The patch this nanobody covered lay where a strand of the target turned into a helix, with loops bordering it. Mostly greasy, it also offered an acidic side chain and exposed backbone for hydrogen bonding. The target was a winged helix-turn-helix transcriptional regulator from Streptococcus.

Target sequence: MSVKQLHCQLKRLKTDFDLFASQLARTHDVEHLAGPQGQTLGYLYHHQDEEIFVKDIMREIGISKSVASSLMKRMEKNGFIALVASQKDKRYKQVVLTDLGLLKAEKLKTFFQVLHQNLLTGISQEDLAVAMKVMTQIHHNIQERNRNE

Starting nanobody: QVQLQESGGGLVQAGGSLTLSCAVSGLIFSVKVVGWFRQAPGKEREFVAAIFLKEGFAYYTDSVKGRFTISRDNAKNTVFLQMNSLKPEDTAVYYCAAKLDLNRPMSRYEDAYDYWGQGTQVTVSS

The two are predicted to dock like this:
């Protein structure tokens, strides 16, 4: 297989995936939650029994302080989260889900379950592991060239 | 503007079952969430379960997961709490509460609720 053939296959796959995922997201009422908002909802959803601070979200999803600040404001405006005084130290505010945020997180969980089932049908765990190893190596090779240039 | 009336409480033997009802009246279309709380003698009121009336999603405190089921009948404006495998530790006054706004902290926080019922006693004997 040539590099040209690989590139065409990746481009086609991305296009078809984006279309499928968009249509599925509308069906599950999670349109526009594919990025950091969705990642934050999922993180908060799975950590409901502990206090979560903005720094934890920054670390979990790999974003800077300024990006995190904008994200928190947008999520608050959208009604997905609230900032509530910490029980341990009232000078700090924890990030908690609202009921709307919880509802969206539940719908997003269902969306990913359906997405996973539709994408991986007929694929063995062995073949998936090989595919992931190959894609990881290709990604690494590209990053090495970017760093050297 | 929203009234809540609990019913179905009583005395039951350990291992038994009971179904609580919460009848919702008044501005019923404004209610987004109905939750159940309980208060044992000498203890603080604690969250039990909540249900989103439109969506039907439900969630529970850990100690009742697998034993209790919250459900709703929107045609009758009633929310139910089916309690199975009851233990003496489940003995409490059970309250239902209504929440009109989804944009406040999650429904396990009792301060997020706008209206409360008067409560119904559940006693589980050994």
């Amino acid at each position: 297989m040539s590099v040209k053939q690989l590139h065409c296959q990746l481009k086609r796959l991305k296009t078809d995936f984006d279309l499928f995922a968009s249509q599925l997201a509308r069906t599950h009422d999670v349109e526009h939650l594919a990025g950091p908002q969705g990642q934050t909802l999922g993180y908060l959803y799975h950590h409901q029994d502990e206090e979560i601070f903005v720094k934890d979200i920054m670390r979990e999803i790999g974003i800077s302080k300024s990006v995190a600040s904008s994200l928190m404001k947008r999520m608050e405006k959208n009604g997905f989260i609230a900032l509530v005084a910490s029980q341990k130290d009232k000078r700090y505010k924890q990030v908690v889900l609202t009921d709307l945020g919880l509802l969206k997180a539940e719908k997003l969980k269902t969306f990913f379950q359906v997405l996973h089932q539709n994408l991986l049908t007929g694929i063995s765990q062995e073949d998936l592991a090989v595919a992931m190893k190959v894609m990881t190596q290709i990604h690494h090779n590209i990053q090495e060239r970017n760093r050297n240039e | 503007q929203v009234q809540l009336q609990e019913s179905g409480g009583g005395l039951v033997q350990a291992g038994g079952s009971l179904t609580l009802s919460c009848a919702v009246s008044g501005l019923i279309f404004s209610v987004k969430v109905v939750g159940w709380f309980r208060q044992a003698p000498g203890k603080e009121r604690e969250f039990v379960a909540a249900i989103f009336l439109k969506e039907g999603f439900a969630y529970y405190t850990d100690s009742v997961k697998g034993r209790f089921t919250i459900s709703r009948d929107n045609a009758k404006n009633t929310v139910f709490l089916q309690m199975n495998s009851l233990k003496p530790e489940d003995t409490a006054v059970y309250y239902c509460a209504a929440k009109l706004d989804l944009n406040r902290p999650m429904s396990r926080y009792e301060d997020a609720y706008d209206y409360w019922g008067q409560g119904t006693q559940v006693t589980v004997s050994s």

All structures and outcomes here came from comparing computed models, with nothing measured at the bench. Residues are numbered sequentially along each chain, without an antibody numbering scheme. Mutations always refer to the binder, and each was made on the running best.

The first design put L102I into CDR3, with a predicted result of essentially no change in binding. Like leucine, isoleucine packed against the target's D99 and L100 and made backbone hydrogen bonds to both. Moving the side chain's branch apparently mattered little, and the starting design stayed in place.

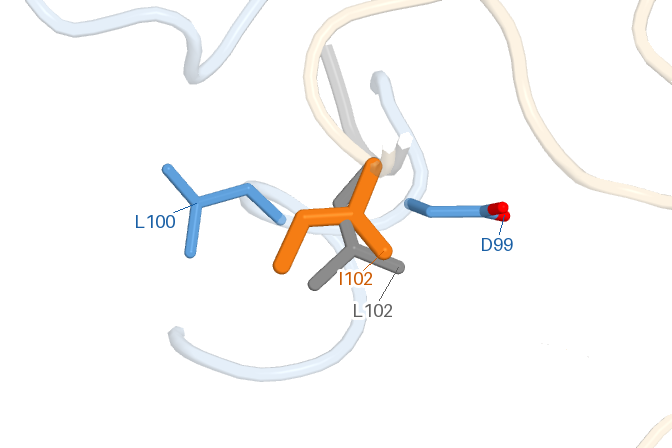
L102I beside target D99 and L100, with the old side chain gray, the new one orange and target residues blue. Each close-up shows one of several predicted models, with close polar atoms joined by dashes; the discussion ignores those that don't recur across predictions.

With S107N, further along CDR3, the binder was predicted to bind more strongly than the running best. Serine had hydrogen-bonded to target D99 through both its side chain and its backbone, whereas asparagine kept only the backbone bond. The binder's R108 also stopped packing against target Q48. These losses did not explain the gain, but S107N was carried forward.

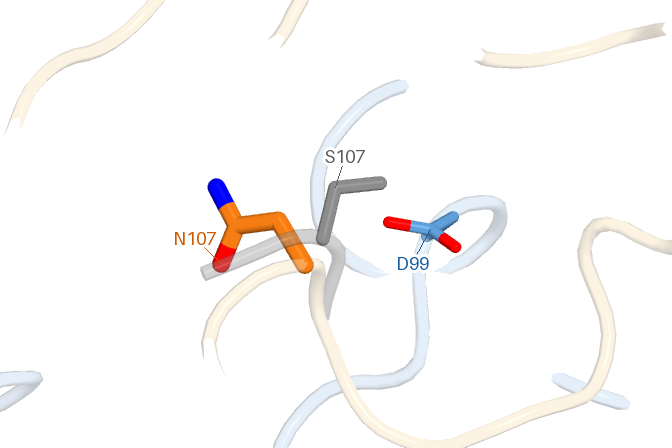
S107N next to target D99.

The computed call for K99R, in CDR3, was a large loss. The lysine had packed against target D99 and formed a salt bridge with it, but with arginine the model could not place the binder reliably. Since the charge was preserved, the broader tip of arginine may have been a poor fit. Lysine stayed.

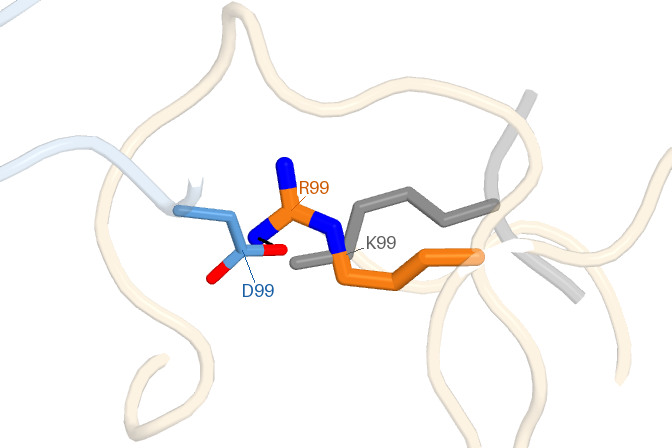
K99R with target D99.

Engineering F52L into CDR2 gave the target a far tighter predicted partner. Phenylalanine had lain against target D99, L102 and L103, and leucine gave up the L102 contact. Elsewhere, the binder's V33 reached target D99, its N103 reached G79 and its Y109 reached V84, although its K99 lost packing on D99 and its N107 lost the backbone bond. The smaller side chain may have let the whole binder settle differently. This became the running best.

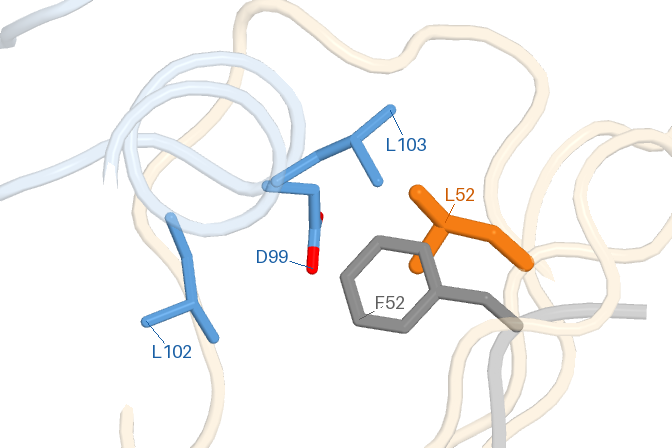
F52L among target D99, L102 and L103.

According to the model, N103H in CDR3 probably left affinity unaltered. Histidine kept asparagine's contact with target G79 and added L100, while the binder's Y109 slipped off target V84. The changes may have offset each other, and the mutation was set aside.

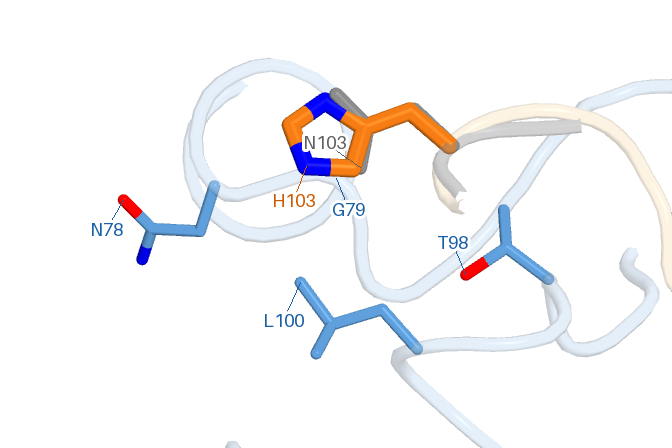
N103H near target N78, G79, T98 and L100.

When the binder took on L102I/N103R, the predicted result was an improvement. Isoleucine preserved the backbone bonds to target D99 and L100 and the packing on L100, while arginine rested on target G79 as asparagine had. The unchanged contacts offered no explanation. L102I had been neutral in an earlier background and N103R was never tested alone, so the credit belonged to the pair, and both were kept.

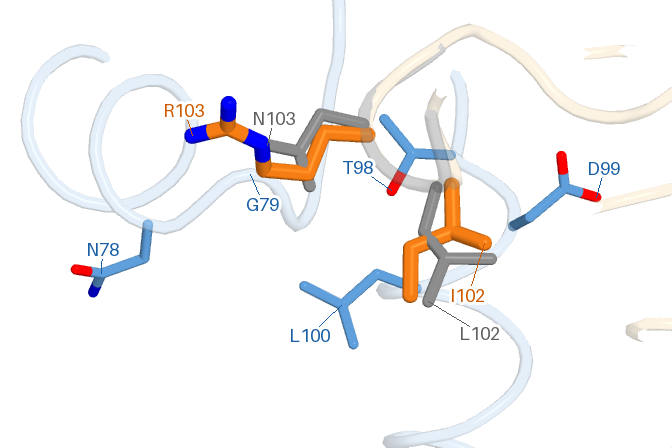
L102I/N103R near target G79, T98, D99 and L100.

A design carrying Y109M, in CDR3, was modelled to bind about as strongly as the running best. Tyrosine had covered V84 and V96 on the target's strands, whereas methionine only grazed target Q87. That aromatic packing seemed dispensable, though nothing was gained by removing it, and tyrosine remained.

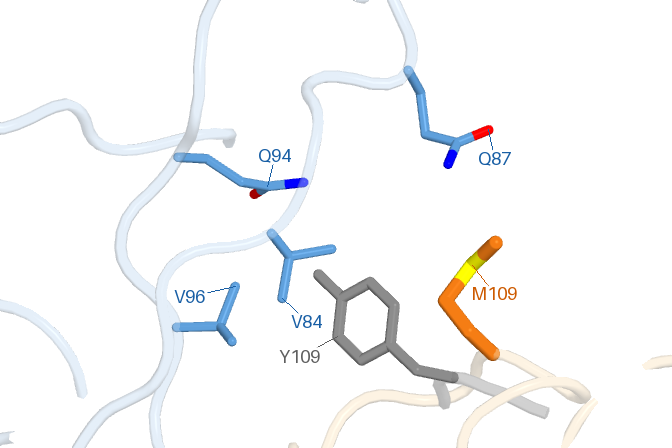
Y109M with target V84, Q87, Q94 and V96.

For R108Q, one position earlier, the predicted call was little or no change. Arginine had hydrogen-bonded to the backbone of target Q48, and the shorter, neutral glutamine found no lasting partner. Water competes well for such bonds, which may be why losing this one cost so little. The running best stood.

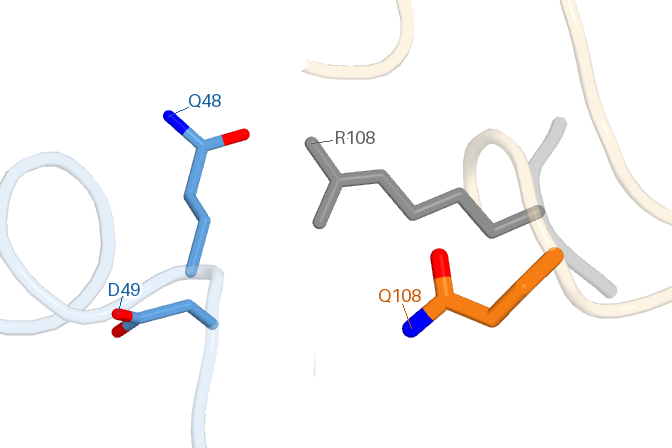
R108Q near target Q48 and D49.

With M106L built into CDR3, the target was expected to find a much unchanged partner. Leucine retained methionine's backbone bond to target L97 and its packing on target L97 and L102, adding T98 and D99. Touching more residues brought no evident benefit, so methionine stayed.

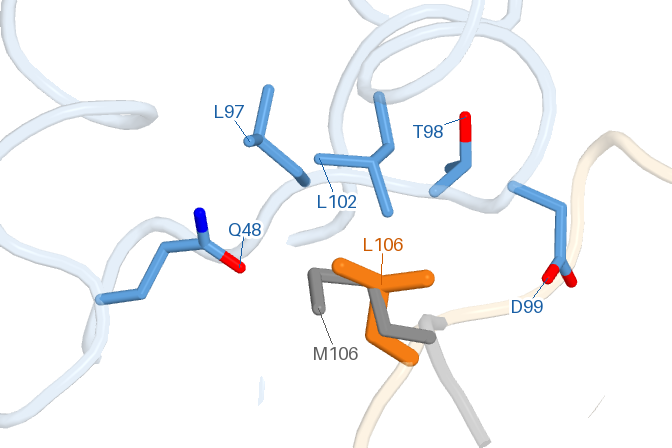
M106L among target Q48, L97, T98, D99 and L102.

Per the model, K99Y probably lowered affinity a great deal. The salt bridge to target D99 became a hydrogen bond from neutral tyrosine. The binder's V33, P105 and R108 also lost contacts with target D99, V96 and Q48 respectively, though its M106 picked up T98. Together with the arginine result, this suggested that the site needed both positive charge and lysine's slim shape. Tyrosine was rejected.

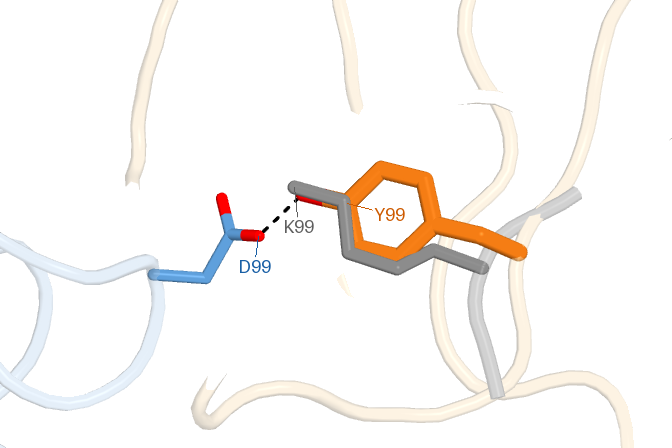
K99Y facing target D99.

Giving CDR3 the mutation R104P resulted in a large predicted loss of binding. Arginine had made a backbone hydrogen bond with target D99, and the proline design yielded no trustworthy arrangement of the complex. Proline lacks an amide hydrogen and restricts the backbone, either of which could have disrupted that pairing. Arginine was retained.

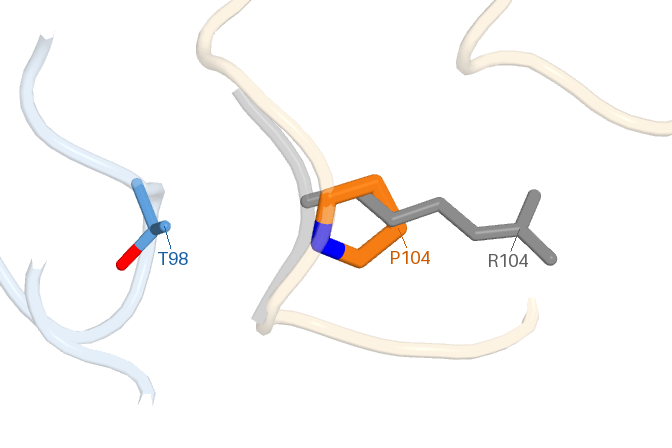
R104P near target T98.

The design with V33N, in CDR1, was computed to bind more weakly than the running best. Valine's packing on target D99 gave way to a hydrogen bond, and the binder's I102 gained contact with D99. The new bond perhaps failed to repay the cost of stripping water from a polar amide, and valine stayed.

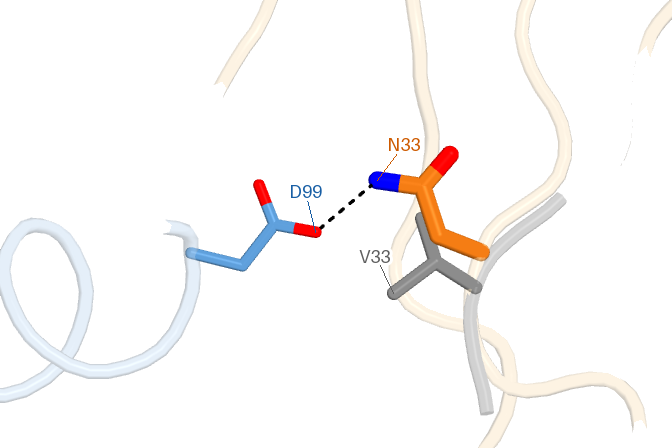
V33N beside target D99.

The call for M106F/Y109N, both in CDR3, was a large predicted loss. Methionine had held target L97 and L102, and tyrosine had covered target V84 and V96, but the double mutant could not be docked with confidence. A rigid ring at 106 might have crowded the start of the target's helix, though neither mutation was tested alone. Both were dropped.

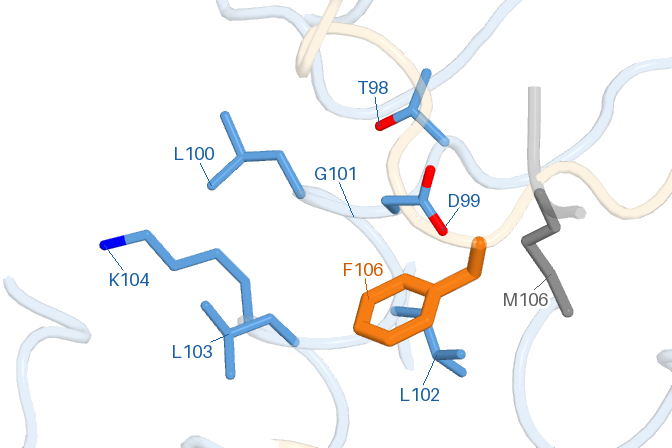
M106F laid onto the earlier design's pose, near target T98, D99, L100, G101, L102, L103 and K104.

Introducing I102Q into CDR3 made a far looser predicted partner. Glutamine kept the backbone bond to target D99 but lost both the bond to L100 and the packing against it, while the binder's Y109 left target V96. Since leucine and isoleucine had both served here, a greasy side chain probably helped hold the loop against L100. Isoleucine remained.

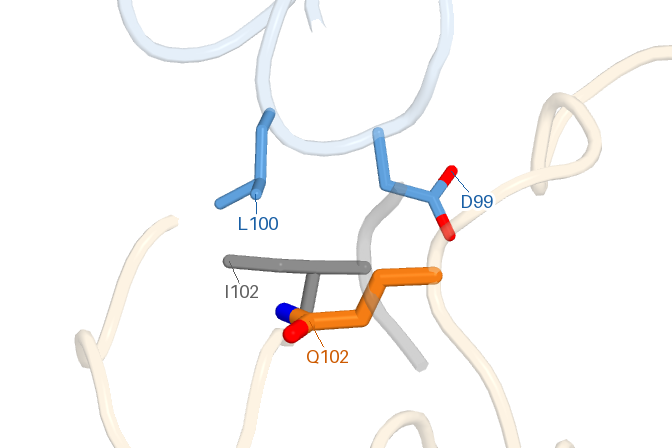
I102Q next to target D99 and L100.

By the model's estimate, M106A probably boosted affinity. Alanine kept the backbone bond to target L97, trading methionine's packing on target L97 and L102 for T98 and D99. The binder's N107 gained a hydrogen bond to target Q48 as its R108 lost one. Leucine had also reached T98 and D99 without benefit, so the gain may have come from reduced bulk letting the loop settle. The mutation was kept.

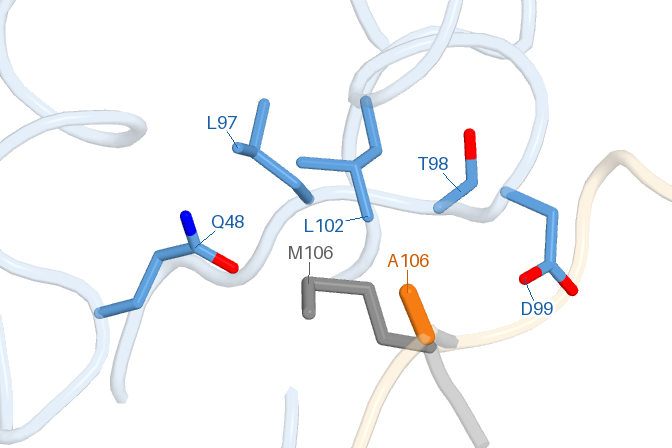
M106A among target Q48, L97, T98, D99 and L102.

That design, F52L/L102I/N103R/M106A/S107N, was the best overall, with a confidently modelled interface and far stronger predicted binding than the start.

Final nanobody: QVQLQESGGGLVQAGGSLTLSCAVSGLIFSVKVVGWFRQAPGKEREFVAAILLKEGFAYYTDSVKGRFTISRDNAKNTVFLQMNSLKPEDTAVYYCAAKLDIRRPANRYEDAYDYWGQGTQVTVSS

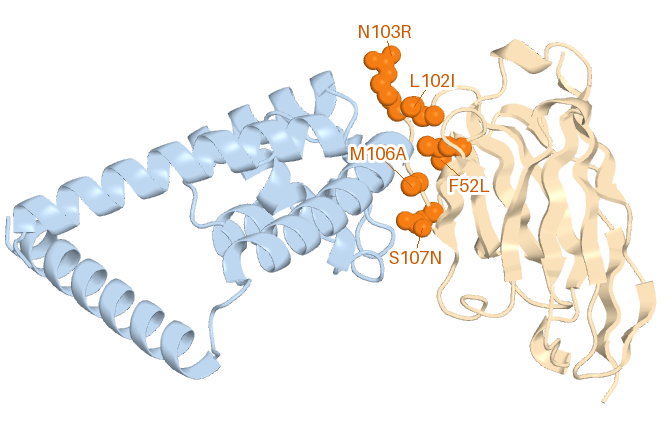
The whole final complex, with the target pale blue, the binder pale orange and side chains that differ from the start as orange spheres.

For this target, the predictions favored a binder built around target D99. On the binder, that meant lysine at 99 for the salt bridge, valine at 33 packing nearby, and CDR3 backbone at 102, 104 and 106 pairing with target D99, L100 and L97. Binder position 102 preferred a branched hydrophobic side chain against target L100. Smaller residues did better at binder positions 52 and 106, with leucine and alanine respectively, while the binder's F57 and Y59 covered the target's helix. Asparagine at 107 and the I102/R103 pair were also favored, for less clear reasons, and positions 108 and 109 each tolerated a substitution.

The predictions argued against arginine or tyrosine at binder position 99, proline at 104, polar amides at 33 or 102, and the combination M106F/Y109N. Extra contacts alone were a poor guide, and preserving the salt bridge and backbone pairing while trimming nearby bulk fared better.